Designing a minibinder against a DUF1993 domain-containing protein

The starting design is a helical minibinder of 68 residues, modelled against a DUF1993 domain-containing protein from Alphaproteobacteria.

Target: MTVSLYSVAVPPMLQILSATSGLLTKARAFCAEQGVAEAELAEIRLAPDMWPFSWQVRACTTYSASAVQALESGRHAPDFCDVPADFDVLDGMVADAIAVLRGVSPEVIDAAADKNVLYTIQDFGMNFTGADFITSFTLPSFHFHAAMVYAILRNQGLTIGKRDFLGRVLRKA

Starting design: MTLDEFLSGLSPTQRETAERIVEAFREARRNASGDERARVDRSFKEYLIFNVGISQEDAAELLRILEQ

Here is the predicted structure of the unmutated complex.
Amino acid sequence: MTVSLYSVAVPPMLQILSATSGLLTKARAFCAEQGVAEAELAEIRLAPDMWPFSWQVRACTTYSASAVQALESGRHAPDFCDVPADFDVLDGMVADAIAVLRGVSPEVIDAAADKNVLYTIQDFGMNFTGADFITSFTLPSFHFHAAMVYAILRNQGLTIGKRDFLGRVLRKA
Amino acid sequence: MTLDEFLSGLSPTQRETAERIVEAFREARRNASGDERARVDRSFKEYLIFNVGISQEDAAELLRILEQ
Repeated sequence: MTVSLYSVAVPPMLQILSATSGLLTKARAFCAEQGVAEAELAEIRLAPDMWPFSWQVRACTTYSASAVQALESGRHAPDFCDVPADFDVLDGMVADAIAVLRGVSPEVIDAAADKNVLYTIQDFGMNFTGADFITSFTLPSFHFHAAMVYAILRNQGLTIGKRDFLGRVLRKA
Repeated sequence: MTLDEFLSGLSPTQRETAERIVEAFREARRNASGDERARVDRSFKEYLIFNVGISQEDAAELLRILEQ
């Protein structure tokens, strides 16, 4: 039995995004309980030069749904537009990413493994095979930003642990 | 062009991120010598590109502004 590119990318991305959606729900409950404005939480940075919470949440979608879509188009560029400090928007981003991932074709993803993907930021570019783009850049970036979402919330005092970050792991039946 | 003029072309969040990167750069640069300074300068430009999303040309220009 061979492991497909789809199988190492998409089901694990869905697992973590679903857990991230749950973290956003817990963050909103925390804000209500503690009298903290959701907009203030959305702007919190773990370090001064690191992205705020809202950008960490968007980055989870950039390095999941958008990256998987880039396997089809051959091009990926992150978005540097501001993210509204609004948890309805953040919830929507994660929900939309989940919907995109649920709709991708395993065959289309797997066919992209040897094809080129160009990652760009303005005039900067990196070329990857589809497989290397997913395994060496996208997944590490995705897990980094998902961990930052968790870490900011834990640092703010949410009663959460590793299980809240992992969500429902993909166990053998 | 001045630092303030450069930063004014960025969105609010990009500007805040860039300002903090500049603050970290100045601290790192003061504490660095020899080969460390070249590495600090390269890291600064990379941080700007990847975290602020500016071009390589603009990152180099910002570095020149700060070296005046």

The binder's helix 2 lies along the target's Arg45, Pro48, Asp49, Pro52, Trp55 and Asp82. Helix 3 meets the target's Trp51 and its hydrophobic strand residues Ile121, Phe124 and Met126, while the following loop and helix 4 reach the target's Gln122 and Asp123.

Every structure and binding effect here is computed, not measured. Each trial alters the incumbent, the best design so far, and is compared with it. Replacements always refer to the binder.

Trial 1. Problem: Does valine in place of Ile49, in helix 3, improve or worsen binding? Solution: It worsens predicted binding greatly. Valine still rests against the target's Ile121 and Phe124, but the binder's Gln56 loses its hydrogen bond to the backbone of target Asp123. The shorter side chain may let this region settle differently. The starting design remains the incumbent.

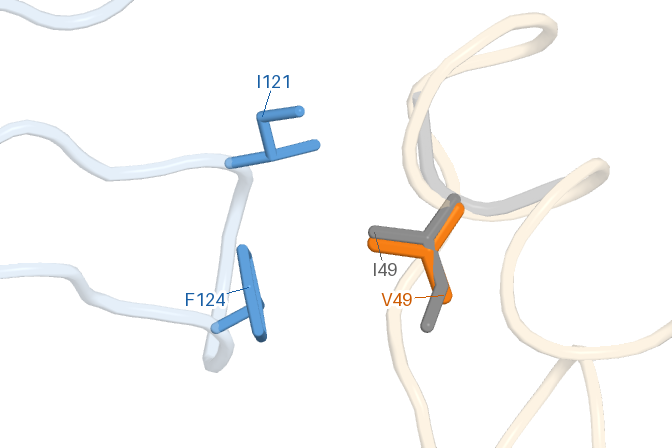
Valine in place of Ile49 beside target Ile121 and Phe124, with the old side chain gray, the new one orange and target residues blue. The close-ups each come from a single predicted structure, whose polar contacts are dashed; a bond that most other predictions lack is treated as absent in the text.

Trial 2. Problem: Does leucine in place of Arg20, in helix 2, make this a weaker binder? Solution: Yes, much weaker in the prediction. Arginine lies against the target's Pro48 and Asp49, whereas the leucine variant cannot be placed reliably. A branched, greasy side chain may fit poorly beside the aspartate. Arg20 stays.

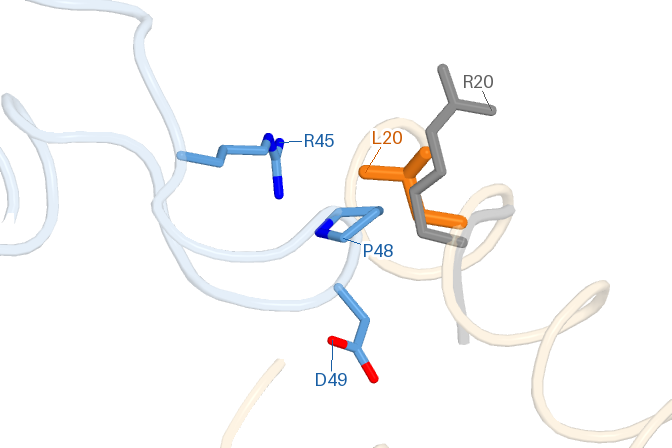
Leucine in place of Arg20, laid onto the earlier pose, with target Arg45, Pro48 and Asp49.

Trial 3. Problem: Which way does affinity shift with aspartate in place of Glu16 in helix 2, plus phenylalanine in place of Asn51 and isoleucine in place of Val52 in helix 3? Solution: Downward; predicted affinity drops steeply. In the incumbent, Glu16 forms a salt bridge with target Arg45, the backbone of Asn51 hydrogen-bonds to target Trp51, and Val52 grazes target Phe80. The variant has no dependable pose. Shorter reach at 16 or added bulk in helix 3 could be responsible, and none of the three is kept.

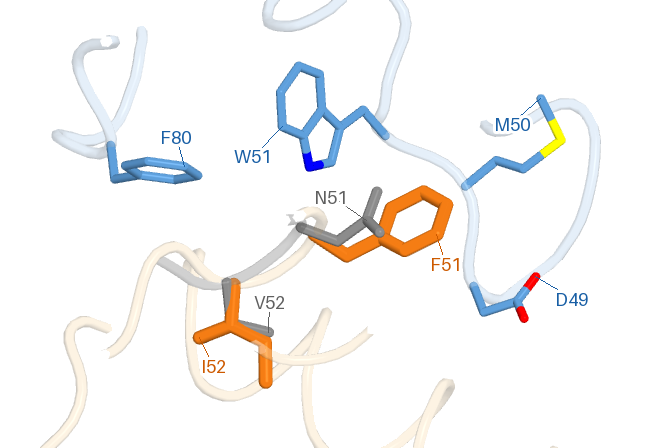
Phenylalanine in place of Asn51 and isoleucine in place of Val52, laid onto the earlier pose, with target Asp49, Met50, Trp51 and Phe80.

Trial 4. Problem: Can you tell whether arginine in place of Gln56, in helix 4, helps or harms binding? Solution: It is predicted to do great harm. Gln56 hydrogen-bonds with target Asp123 and nestles against both it and Phe124; with arginine, the binder's position becomes uncertain. Although a positive charge seems suited to an aspartate, glutamine's size and neutral amide may matter more. Gln56 stays.

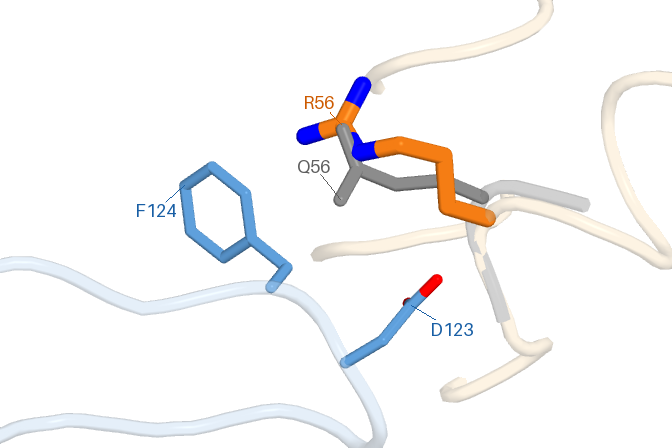
Arginine in place of Gln56, laid onto the earlier pose, with target Asp123 and Phe124.

Trial 5. Problem: Does lysine in place of Pro12, at the start of helix 2, weaken binding? Solution: No, predicted binding is stronger. Proline only brushes target Asp82. Lysine forms a salt bridge with target Glu43, and its backbone, which has the amide hydrogen that proline lacks, bonds to Asp82. These gains plausibly outweigh the loss of close packing between the binder's Glu16 and target Arg45. The Lys12 design becomes the incumbent.

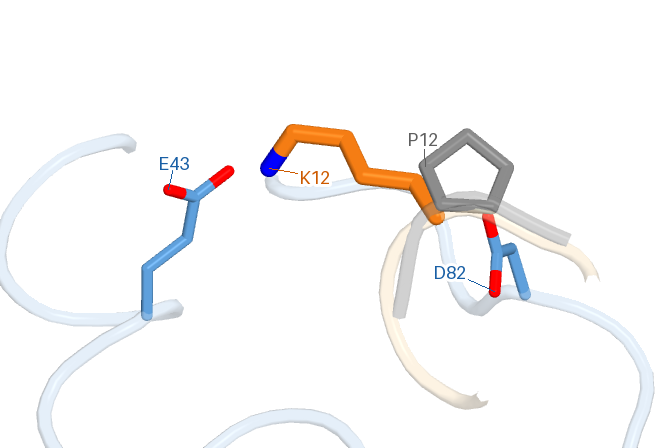
Lysine in place of Pro12, with target Glu43 and Asp82.

Trial 6. Problem: Predict the direction in which lysine in place of Ile21, in helix 2, shifts affinity. Solution: Downward; computed affinity falls sharply. Isoleucine makes only glancing contact with target Asp49, yet the lysine variant finds no convincing pose. That slight contact does not explain the loss; perhaps isoleucine supports the binder's own hydrophobic core. Ile21 stays.

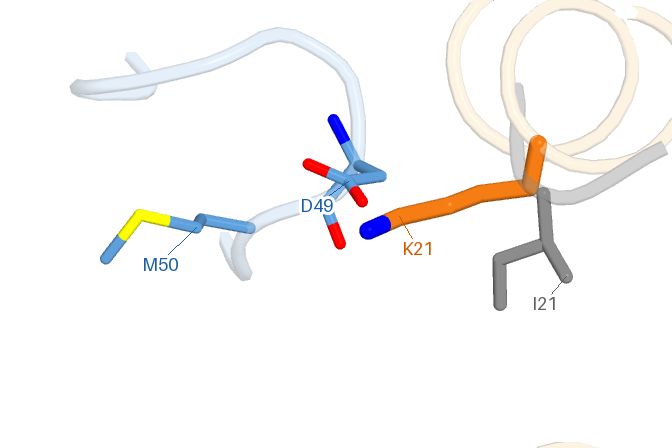
Lysine in place of Ile21, laid onto the earlier pose, with target Asp49 and Met50.

Trial 7. Problem: Is binding better or worse with tyrosine in place of Ile49, in helix 3? Solution: Far worse, as modelled. Isoleucine sits against the target's Ile121 and Phe124, but with tyrosine no reliable arrangement emerges. The large ring and its hydroxyl may be hard to accommodate on this hydrophobic patch. The incumbent stands.

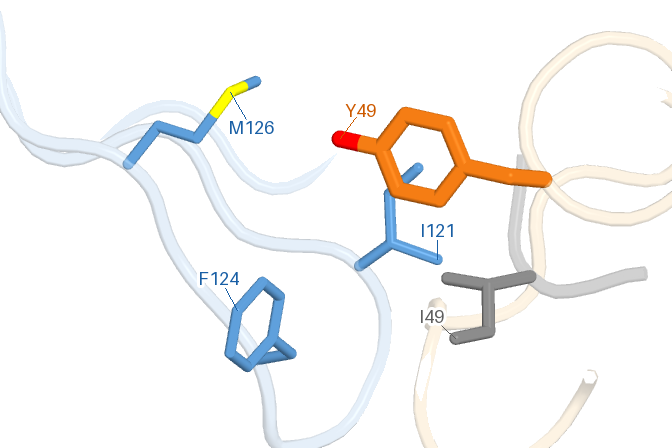
Tyrosine in place of Ile49, with target Ile121, Phe124 and Met126.

Trial 8. Problem: Does alanine in place of Arg20, in helix 2, make this a weaker binder? Solution: No, it is predicted to be a stronger one. Alanine keeps the contact with the target's Pro48 and Asp49 using just a methyl group. Given leucine's result, the benefit may come from small size and helix preference rather than from removing the charge. Ala20 joins Lys12 in the incumbent.

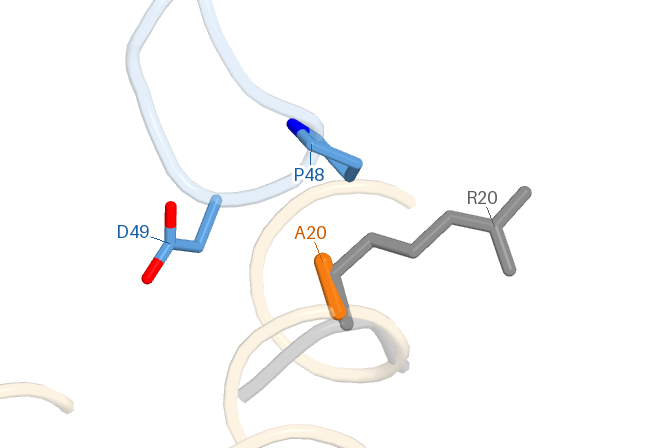
Alanine in place of Arg20, with target Pro48 and Asp49.

Trial 9. Problem: Which way does glycine in place of Thr13, in helix 2, move affinity? Solution: Neither way; predicted affinity is about the same. Threonine's contacts with the target's Pro52 and Trp55 disappear, as does its side-chain hydrogen bond to Asp82. The backbone bond to Asp82 survives, and the binder's Gln14 now leans on target Phe80, which may compensate. The incumbent keeps Thr13.

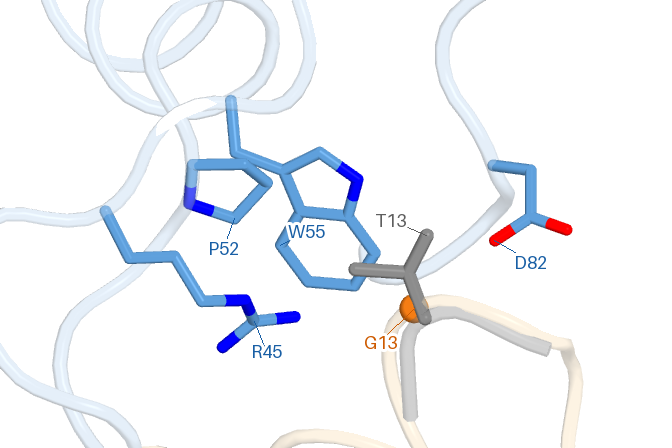
Glycine in place of Thr13, with target Arg45, Pro52, Trp55 and Asp82.

Trial 10. Problem: Does binding improve or worsen with isoleucine in place of Ala24, valine in place of Ile49 and valine in place of Glu57, in helices 2, 3 and 4 respectively? Solution: Predicted binding improves. Ile24 presses against target Asp49, which alanine scarcely reaches, and Val49 retains the contacts with target Ile121 and Phe124. Val57 makes a backbone hydrogen bond to target Asp123, where glutamate offers little contact and a like charge. No single replacement can take the credit. Since Val49 alone fares badly in trial 1, its effect apparently depends on the surrounding sequence. All three enter the incumbent.

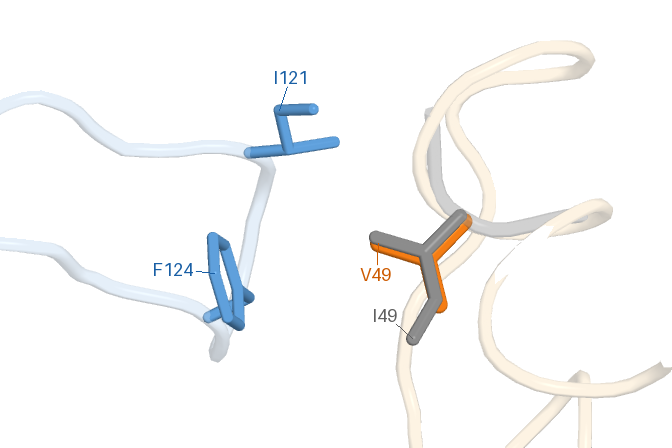
Valine in place of Ile49, with target Ile121 and Phe124.

Trial 11. Problem: Does lysine in place of Gly53, in the loop after helix 3, weaken binding? Solution: Yes, the prediction is far weaker. The glycine backbone hydrogen-bonds to target Gln122, while the lysine variant has no trustworthy placement. The turn may need glycine's flexibility, or there may be no room for a side chain. Gly53 stays.

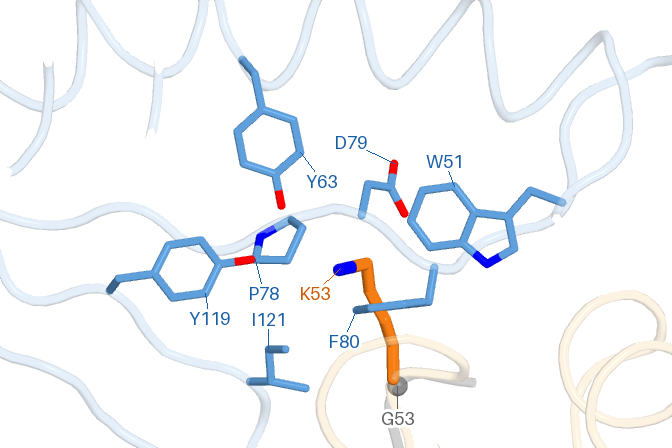
Lysine in place of Gly53, laid onto the earlier pose, with target residues including Trp51, Phe80, Tyr119 and Ile121.

Trial 12. Problem: Predict how proline in place of Ile24, in helix 2, shifts affinity. Solution: Downward; affinity is expected to drop. Isoleucine's contact with target Asp49 is lost, and proline makes no lasting contact of its own, although the binder's Tyr47 gains a hydrogen bond to the backbone of that aspartate. Proline probably also distorts the helix. Ile24 stays.

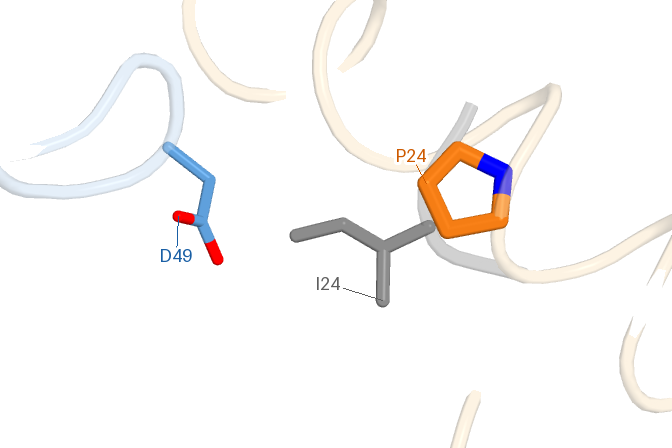
Proline in place of Ile24, with target Asp49.

Trial 13. Problem: Is binding helped or harmed by arginine in place of Glu16 in helix 2, alanine in place of Val52 in helix 3, and alanine in place of Ser55 in the following loop? Solution: It is harmed severely in the model. The salt bridge with target Arg45 gives way to two positive charges close together. Ala52 still skims target Phe80 and Ala55 still meets target Gln122, but the binder's Phe50 loses touch with target Met126. Repulsion is a plausible cause, though it is not tested alone. The incumbent stands.

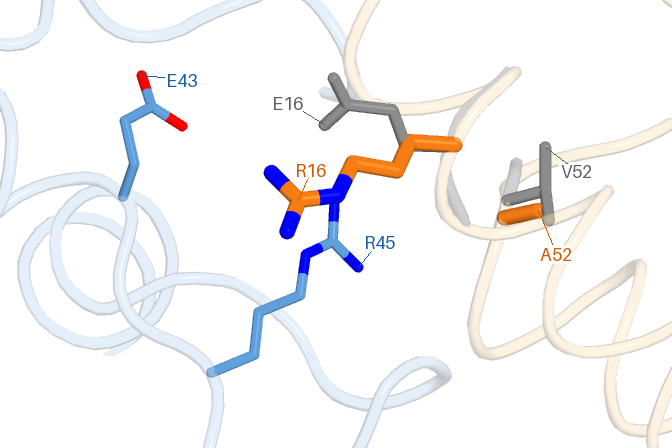
Arginine in place of Glu16 and alanine in place of Val52, with target Glu43 and Arg45.

Trial 14. Problem: Is the binder weaker with phenylalanine in place of Gln14 in helix 2, and tyrosine in place of both Ile54 and Ser55 in the loop after helix 3? Solution: Yes, much weaker by prediction. In the incumbent, Gln14 lightly touches the target's Trp55, Phe80 and Asp82, Ile54 brushes its Ile121 and Gln122, and Ser55 rests on its Gln122. The variant cannot be positioned with confidence. The rings may crowd the interface, but their effects cannot be separated. None is kept.

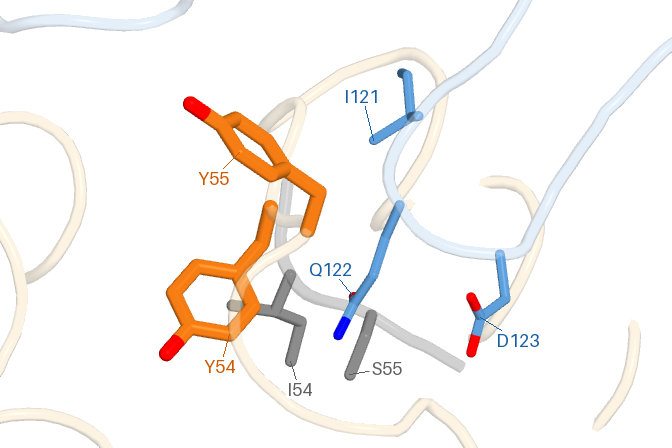
Tyrosine in place of both Ile54 and Ser55, with target Ile121, Gln122 and Asp123.

Trial 15. Problem: Which way does affinity move with tyrosine in place of Phe50 and tryptophan in place of Asn51 in helix 3, plus aspartate in place of Gln56 in helix 4? Solution: Downward; predicted affinity falls a long way. In the incumbent, Phe50 covers the target's Ile121, Phe124 and Met126, Asn51 bonds through its backbone to target Trp51, and Gln56 engages target Asp123 and Phe124. No credible pose remains. A hydroxyl on the hydrophobic patch, bulk at 51 or a negative charge beside Asp123 could each contribute. The incumbent stands.

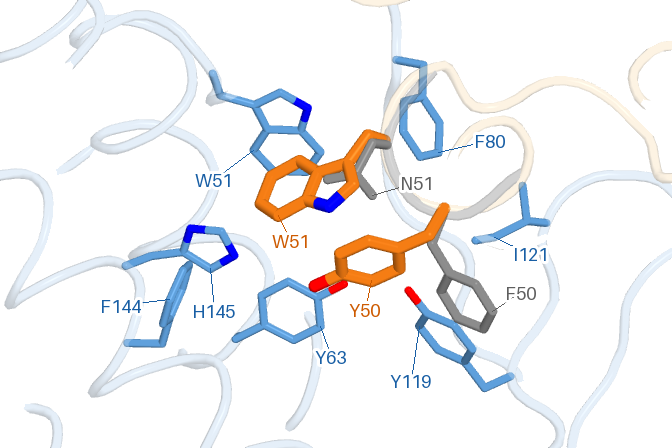
Tyrosine in place of Phe50 and tryptophan in place of Asn51, laid onto the earlier pose, with target residues including Trp51, Tyr63, Phe80, Tyr119 and Ile121.

The best design overall comes from trial 10 and carries Lys12, Ala20, Ile24, Val49 and Val57. It is predicted to bind far better than the starting design, with a confidently modelled interface.

Final design: MTLDEFLSGLSKTQRETAEAIVEIFREARRNASGDERARVDRSFKEYLVFNVGISQVDAAELLRILEQ

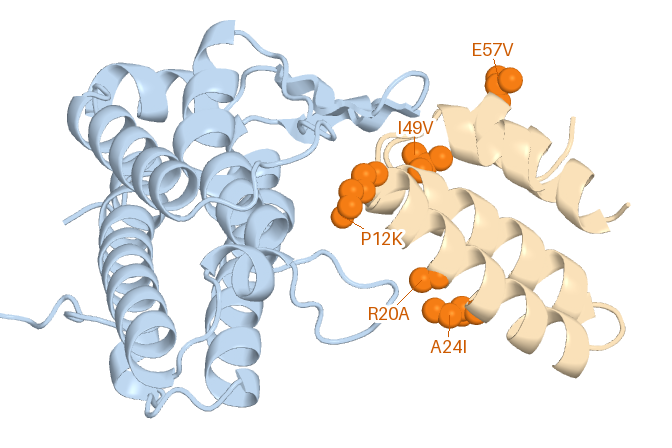
The final complex, with the target pale blue, the binder pale orange and side chains that differ from the start as orange spheres.

Along the binder's helix 2, the predictions favor complementary charges: lysine at 12 for target Glu43 and glutamate at 16 for target Arg45. Binder residues 11 to 13 hydrogen-bond to target Asp82, though the side chain at 13 appears dispensable. Near the target's Pro48 and Asp49, the favored pattern is a small alanine at 20 with isoleucine at 21 and 24, and the binder's Tyr47 adds a hydrogen bond to that aspartate.

On the target's Ile121, Phe124 and Met126, the predictions favor keeping phenylalanine at 50 and a branched aliphatic residue at 49, with valine succeeding only alongside other replacements. Glycine at 53 and glutamine at 56 suit the target's Gln122 and Asp123, and the best design has an uncharged residue at 57.

They disfavor leucine at 20, lysine at 21 or 53, proline at 24, tyrosine at 49 and arginine at 56. On evidence from combined replacements only, they also argue against a positive charge facing target Arg45 and against aromatic bulk at binder positions 14, 51, 54 and 55.